# Mutations in a minibinder against a Bacteroidota winged helix-turn-helix regulator

The target was a winged helix-turn-helix transcriptional regulator from Bacteroidota.

Target sequence: MFAIHMAKKHTETIDSKLKSAWQIISRMYNAEAAQYGGSIAIGHFLLNIDSDEGAYASDIAPKLGMESTSLSRIIKALEDEKLIIRKADKTDKRKVKIILTQKGKENKELAKKIVRNFNSEIENKIGKNKIEEFLKTVSDIISLAEERNKLIKQL

Starting binder sequence: MKYTKKQFDIASAFGPEQLAFLLGVDLEKVRELYKELKKAKTPEEKLEIFNKASEKWDEEFEKENQ

Predicted structure:
């Protein structure tokens, strides 16, 4: 990273503002989760496991950006906390399925509630119509970026 | 934030890019942390290093957003 960022005020662009917003929000979520003995990382993992069907360990790690060498360690930690259990797949015994326990489901629901409560506060204090317009605008920006990516791939 | 051992085990299982995203910390800082974690000899040292970084990031964040 070039060292010029230490003394200069950031020029406000759409992407710099989105990054800043997420950094502030994510730190707030982590602090709130910590009050309940959780963390944003625990919540993020649990949110990617279906409450009824579970998920295969081999499918979870790539989705979460986890290093494959870390998977067994995180699974053991979650098992030790009674948040998940593992079951061997009946059709391919090399596959391990991760199932949420009741405690895991409760922790997953807590993570959802933290996010929903803040989003409800946003709508209540800023206004539903303003937020709906903002979400539409962000969706349009995403679409423009996706179109540009397709064009870049064709070059 | 101060992490328990179990919170640390889960957080540190993420790669630096995803962890930086999740924690709201610049990627460069998380990569520096991971270099220091590799030097640690025991799990307890890793947890201490992680928590020092986490607390430092919280302090820096508070100063920048006053």
């Amino acid at each position: 990273m070039f060292a010029i960022h230490m003394a200069k005020k950031h020029t406000e662009t759409i992407d710099s503002k989105l990054k800043s917003a997420w950094q502030i929000i994510s730190r707030m979520y982590n602090a709130e989760a910590a009050q309940y003995g959780g963390s944003i990382a625990i919540g993020h993992f649990l949110l990617n496991i279906d409450s009824d069907e579970g998920a295969y360990a081999s499918d979870i790690a790539p989705k979460l950006g986890m290093e494959s060498t870390s998977l067994s360690r995180i699974i053991k930690a979650l098992e030790d906390e009674k948040l998940i259990i593992r079951k061997a797949d009946k059709t391919d015994k090399r596959k391990v399925k991760i199932i949420l326990t009741q405690k895991g489901k409760e922790n997953k629901e807590l993570a959802k509630k933290i996010v929903r409560n803040f989003n409800s506060e946003i709508e209540n204090k800023i206004g539903k119509n303003k937020i709906e317009e903002f979400l539409k605008t962000v969706s349009d920006i995403i679409s423009l970026a996706e179109e540009r990516n397709k064009l870049i791939k064709q070059l | 934030m101060k992490y328990t051992k179990k919170q640390f085990d889960i957080a540190s299982a993420f790669g630096p890019e995803q962890l930086a995203f999740l924690l709201g910390v610049d990627l460069e800082k998380v990569r520096e942390l991971y270099k220091e974690l590799k030097k640690a000899k025991t799990p307890e040292e890793k947890l201490e290093i992680f928590n020092k970084a986490s607390e430092k990031w919280d302090e820096e964040f508070e100063k920048e957003n006053q």

All structures and binding outcomes here were predicted, with no measurements behind them.

## 1. F21W

Binder Phe21, in helix 2, lay against target Trp22 and hydrogen-bonded to it through the backbone. F21W was expected to leave affinity essentially unchanged, and the starting design remained the parent. Tryptophan preserved both interactions, suggesting that the larger ring had little to add.

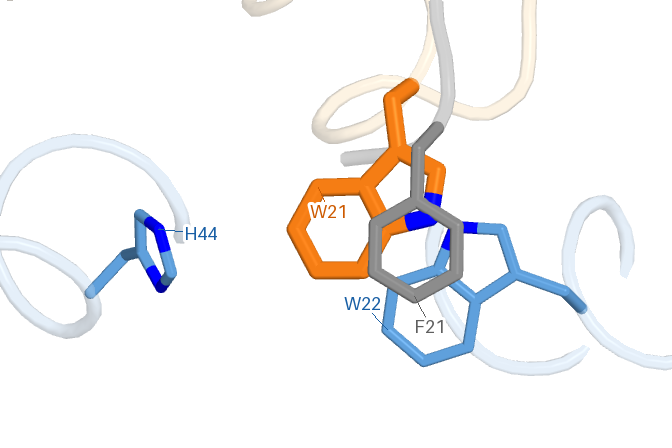
F21W beside target Trp22 and His44, with the old side chain in gray, the new one in orange and target residues in blue. In every panel, a dashed line is a polar contact in that particular model; a bond that most other predictions lack is treated as absent in the text.

## 2. I10W

I10W replaced a helix 1 isoleucine nestled among target Ala41, Ile42, Ile74, Ala77 and Leu78. The mutation was expected to reduce affinity. Tryptophan touched target Ile42, Ala77 and Glu81 but no longer Ala41, Ile74 or Leu78, probably because it was too bulky for this hydrophobic pocket.

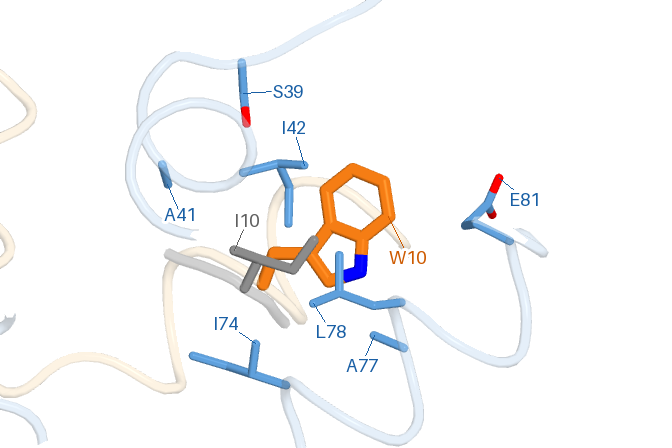
I10W among target Ala41, Ile42, Ile74, Ala77, Leu78 and Glu81.

## 3. Y3K and L22A

Y3K altered a loop tyrosine hydrogen-bonded to target Asn30, while L22A shortened a helix 2 leucine resting on target Ile40 and His44. Reduced affinity was expected. The mutant could not be placed reliably on the target, so its contacts offered no explanation.

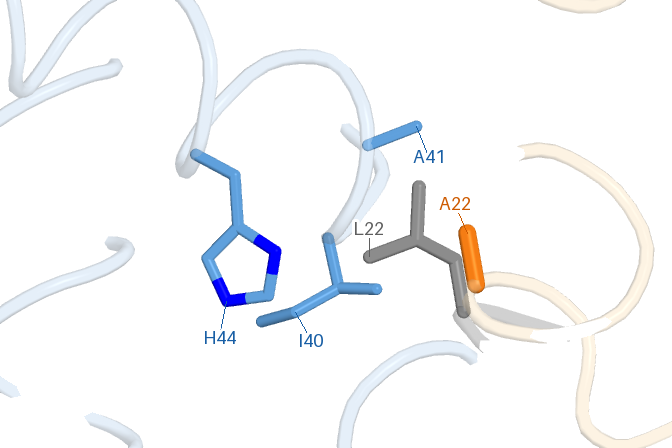
L22A near target Ile40, Ala41 and His44.

## 4. Y3L

Y3L put leucine in place of the binder tyrosine that hydrogen-bonded to target Asn30. Expected affinity stayed about the same, and the parent was retained. Leucine formed no stable contact, but binder Met1 and the backbone of binder Leu22 now engaged Asn30. The tyrosine's bond thus appeared dispensable.

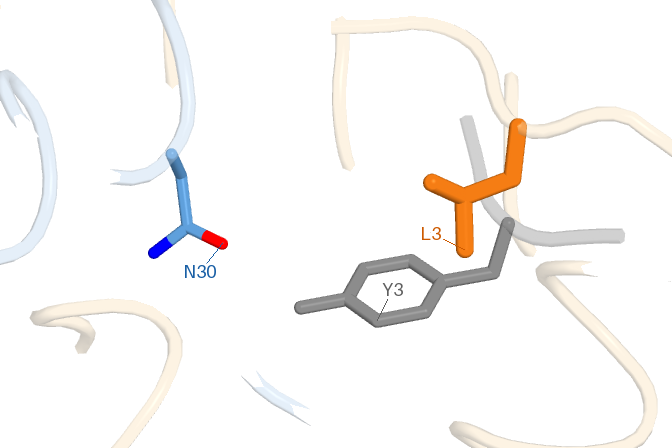
Y3L beside target Asn30.

## 5. D9E

Binder Asp9, in helix 1, held target Arg73 through a salt bridge and a backbone hydrogen bond. D9E had no clear effect on expected affinity and was not kept. Glutamate only grazed target Ala77, and binder Lys6 switched its salt bridge from target Glu81 to Asp80. The original charge pairings did not seem essential.

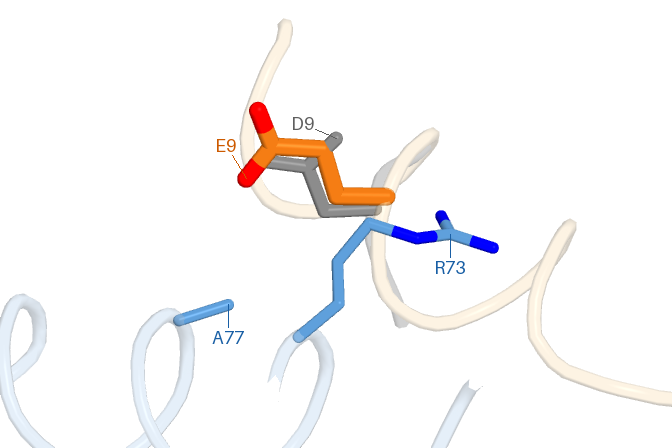
D9E near target Arg73 and Ala77.

## 6. S12L and F14I

S12L replaced a helix 1 serine hydrogen-bonded to target Arg73, and F14I replaced a loop phenylalanine seated against target Ala41, His44, Leu64 and Met66. Together they were expected to reduce affinity. No dependable binding arrangement emerged, and either mutation could have been responsible.

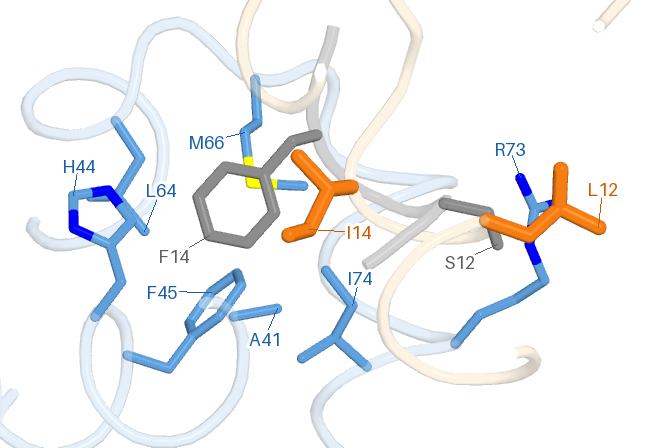
S12L and F14I with target Ala41, His44, Leu64, Met66 and Arg73.

## 7. I10K

I10K introduced lysine where the binder's isoleucine met target Ala41, Ile42, Ile74, Ala77 and Leu78. This was expected to reduce affinity. The mutant's position on the target was uncertain, but burying a charge there would probably be costly. Taken with I10W, the result suggested a need for a compact, nonpolar side chain.

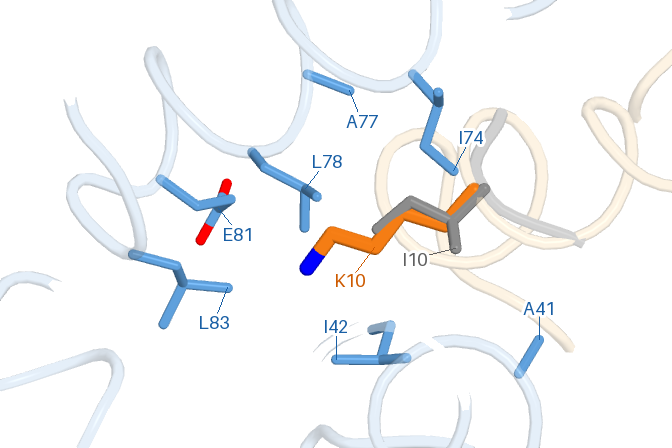
I10K overlaid on the parent's pose, among target Ala41, Ile42, Ile74, Ala77 and Leu78.

## 8. F14Y

F14Y added a hydroxyl to the binder ring lying against target Ala41, His44, Leu64 and Met66. The mutation was expected to enhance affinity, and this mutant became the parent. Tyrosine kept the packing and hydrogen-bonded to the backbone of Ala41. That bond may have anchored the ring, outweighing the loss of hydrogen bonds from binder Tyr3 and Gln18 to target Asn30 and His44, respectively.

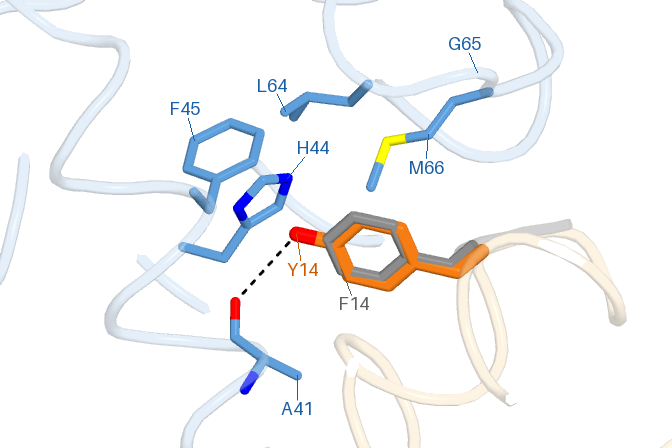
F14Y among target Ala41, His44, Phe45, Leu64 and Met66.

## 9. G24W

The backbone of binder Gly24, in a loop, hydrogen-bonded to target Ser26. G24W was expected to reduce affinity greatly. Tryptophan lay across target Lys19, Trp22 and Gln23, but the Ser26 bond disappeared. Binder Phe21 also stopped packing against Trp22, and binder Leu23 lost its backbone bond to target Arg27. Glycine's small size or flexibility probably let this segment sit close to the target helix.

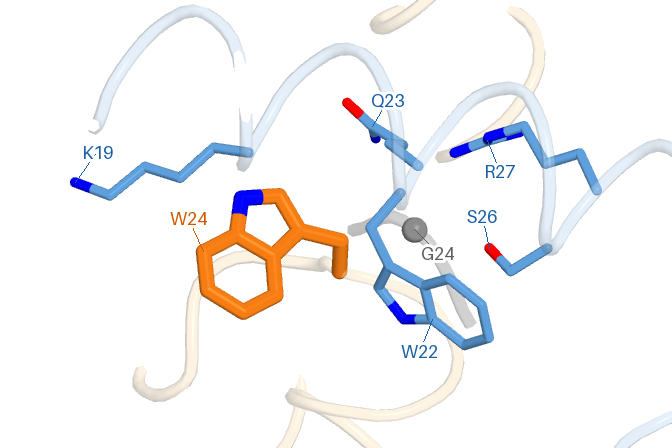
G24W beside target Lys19, Trp22, Gln23, Ser26 and Arg27.

## 10. L22A

L22A, now alone, trimmed the helix 2 leucine that touched target His44 in this parent. A reduction in affinity was expected. Alanine's backbone hydrogen-bonded to target Asn30, but neither it nor binder Tyr14 packed against His44, although binder Phe21 now did. Leucine may have both covered the histidine and helped seat the tyrosine.

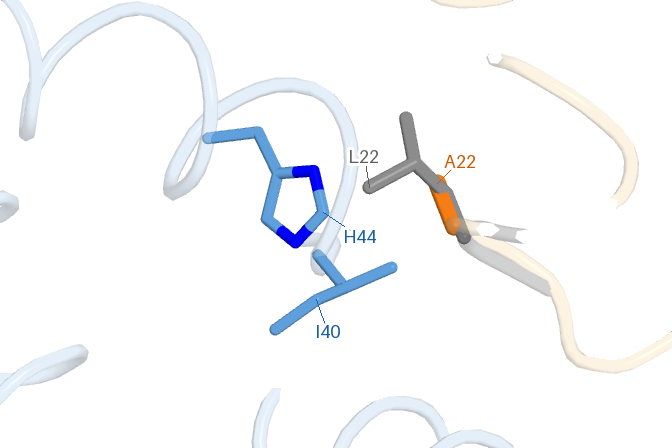
L22A near target Ile40 and His44.

## 11. F21A and G24T

F21A removed the binder ring resting on target Trp22, and G24T replaced the glycine bonded to target Ser26. The pair was expected to reduce affinity. Alanine scarcely reached Trp22, while threonine contacted target Trp22 and Gln23 and made a backbone hydrogen bond to the latter. As with G24W, the backbone bonds to target Ser26 and Arg27 vanished, though losing the ring may also have mattered.

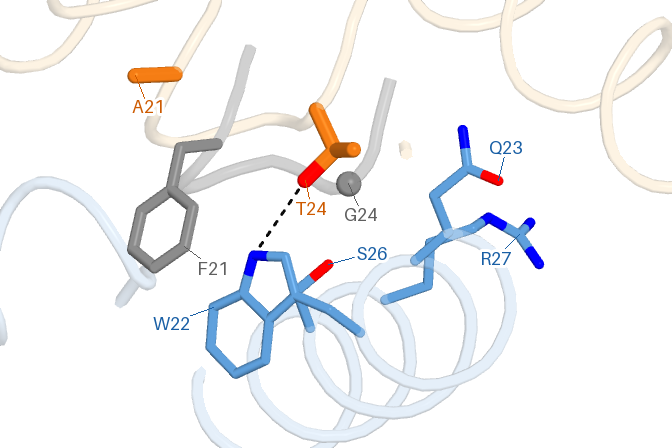
F21A and G24T with target Trp22, Gln23, Ser26 and Arg27.

## 12. L23Y

Binder Leu23, in helix 2, hydrogen-bonded through its backbone to target Arg27. L23Y left expected affinity about level, so the parent stood. Tyrosine gave up that bond and settled against target Asn30, Ile40 and Ala41, possibly an even exchange.

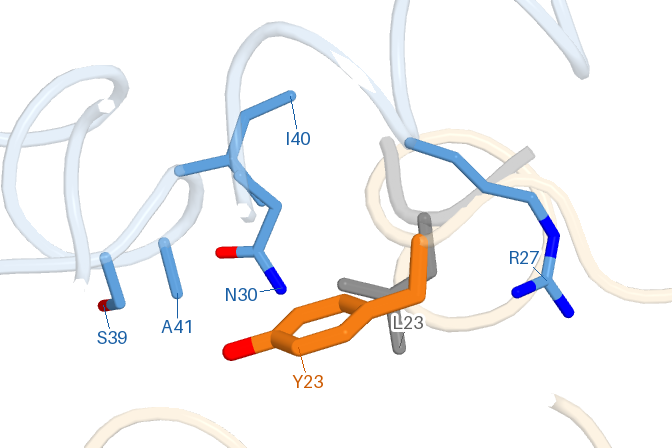
L23Y near target Arg27, Asn30, Ile40 and Ala41.

## 13. G15R and F61V

G15R replaced a loop glycine that brushed target Gly65, and F61V shrank a helix 4 phenylalanine lying on target Ile24 and Arg27. Affinity was expected to be reduced. Arginine ran along target Gly65, Met66 and Glu67, with a backbone-to-backbone bond to Gly65, while valine retained only Arg27. Lost hydrophobic contact with Ile24 may have outweighed the gains, but neither mutation was tested alone.

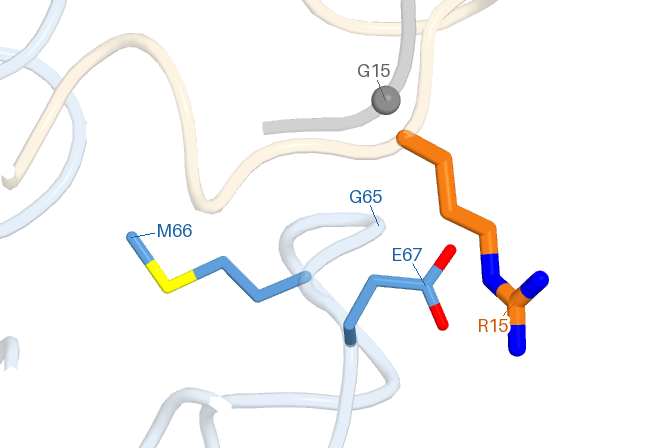
G15R beside target Gly65, Met66 and Glu67.

## 14. Y14I

Binder Tyr14 contacted target Ala41, His44, Leu64 and Met66 and hydrogen-bonded to the Ala41 backbone. Y14I was expected to reduce affinity. Isoleucine kept only the packing with Ala41 and Met66. A short, branched side chain apparently could not span the site as the aromatic rings had, which may also help explain mutant 6.

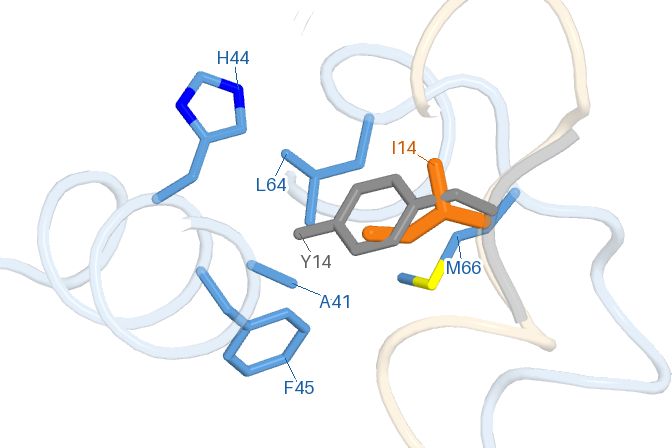
Y14I among target Ala41, His44, Phe45, Leu64 and Met66.

## 15. D9E and G15K

D9E lengthened the helix 1 aspartate lying against target Arg73, and G15K replaced the loop glycine that skimmed target Gly65. Enhanced affinity was expected, and both mutations joined F14Y in the parent. Glutamate only lightly touched target Arg73, Ile74 and Ala77, whereas lysine rested on target Gly65 and Glu67. Binder Lys6 also gained a salt bridge to target Asp80. The added loop contact was a plausible cause, since D9E alone had been neutral, but that test used another parent and G15K was never isolated.

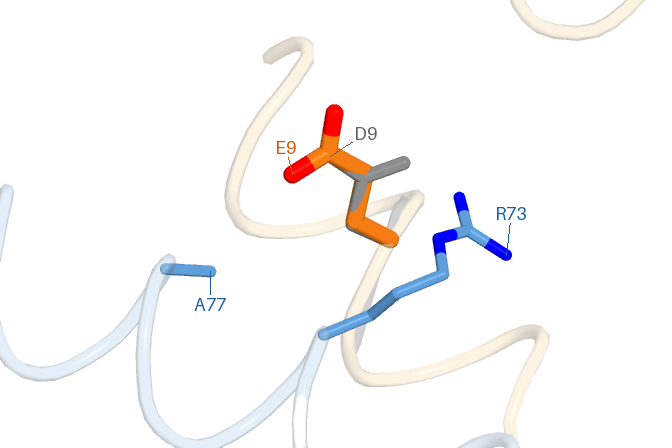
D9E beside target Arg73 and Ala77.

## 16. Q7R and F21K

Q7R replaced a helix 1 glutamine that touched target Ser39 and Ile42 and hydrogen-bonded to the backbone of target Gly37. F21K replaced the ring on target Trp22. This combination was expected to reduce affinity. Arginine bonded to the backbone of target Gly38 instead, and lysine kept only its backbone bond to Trp22. Lost packing at either site could have contributed.

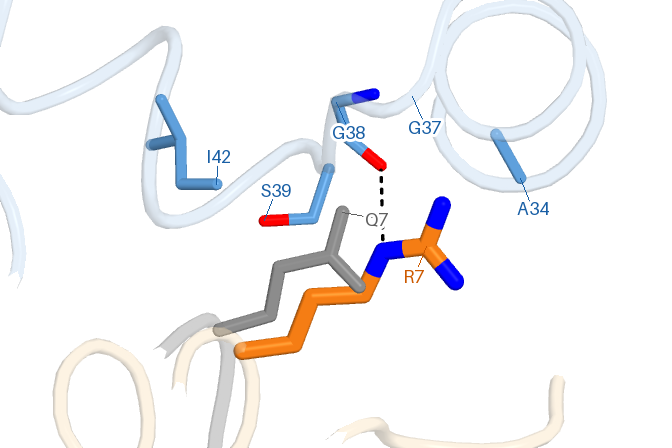
Q7R near target Gly37, Gly38, Ser39 and Ile42.

## 17. L22F

In this parent, binder Leu22 touched target Ile40 and His44, and its backbone bonded to target Asn30. For L22F, the expectation was reduced affinity. Phenylalanine kept those contacts and added target Ala41, but binder Tyr14 lost its packing against His44 and a hydrogen bond to the backbone of target Phe45. Both larger and smaller replacements for leucine thus seemed to unsettle the tyrosine.

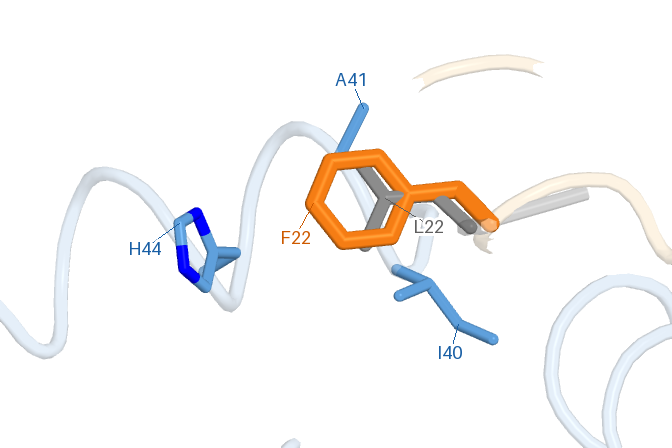
L22F near target Ile40, Ala41 and His44.

## 18. K6F

Binder Lys6, in helix 1, lay against target Ala77, Asp80 and Glu81, forming a salt bridge with Asp80. K6F was expected to enhance affinity greatly and was kept. Phenylalanine retained Ala77 and Glu81 and reached target Ile42, Leu78 and Leu83, while binder Glu9 gained a salt bridge to target Arg73. Covering the hydrophobic surface beside binder Ile10 was probably worth more than the lysine's charge pairing.

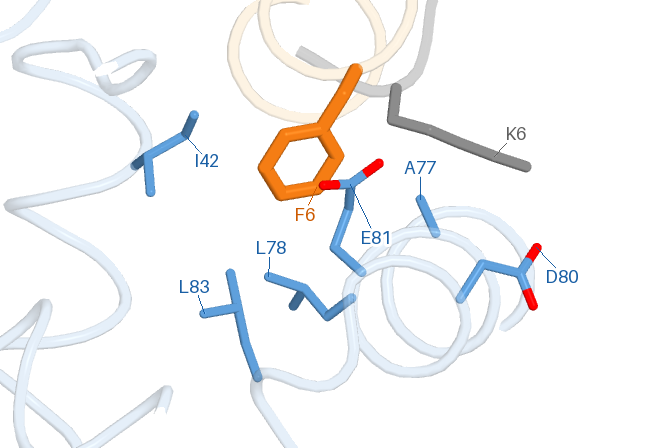
K6F among target Ile42, Ala77, Leu78, Asp80, Glu81 and Leu83.

## Resulting design and target preferences

The best design combined K6F, D9E, F14Y and G15K, which together were expected to enhance affinity greatly over the start. Its interface was predicted with confidence.

Final binder sequence: MKYTKFQFEIASAYKPEQLAFLLGVDLEKVRELYKELKKAKTPEEKLEIFNKASEKWDEEFEKENQ

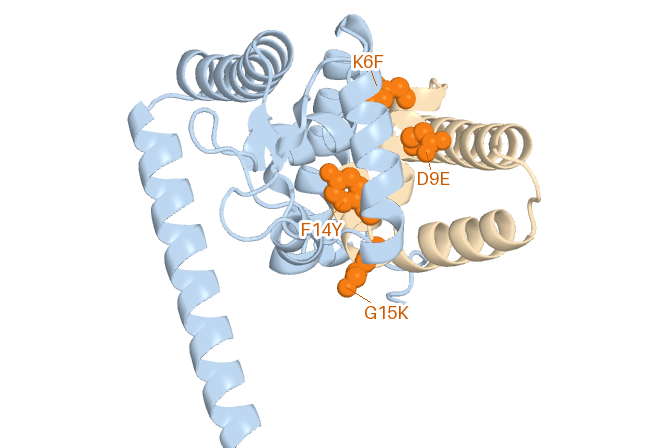
The whole final complex, with the target in pale blue, the binder in pale orange and side chains that differ from the start as orange spheres.

The predictions favored a binder that covered the target's hydrophobic surface around Ile42, Ile74, Leu78 and Leu83, using an aromatic ring at binder position 6 and a compact nonpolar side chain at position 10. At position 14 they preferred tyrosine, which combined packing against target His44, Leu64 and Met66 with hydrogen bonds to the target backbone. A medium-sized leucine at binder position 22 appeared to support it.

Elsewhere in the binder, the predictions favored glycine at position 24 and the combination of Glu9 with Lys15. Aromatic residues at positions 21 and 61, facing target Trp22 and Ile24, seemed worth keeping, although their rings were removed only in double mutants. Positions 3 and 23 each tolerated a substitution.

The binder changes to avoid, on these predictions, were bulk or charge at position 10, isoleucine at 14, a smaller or larger residue at 22 and especially a large side chain at 24. New contacts tended not to raise predicted affinity when they displaced those of neighboring residues.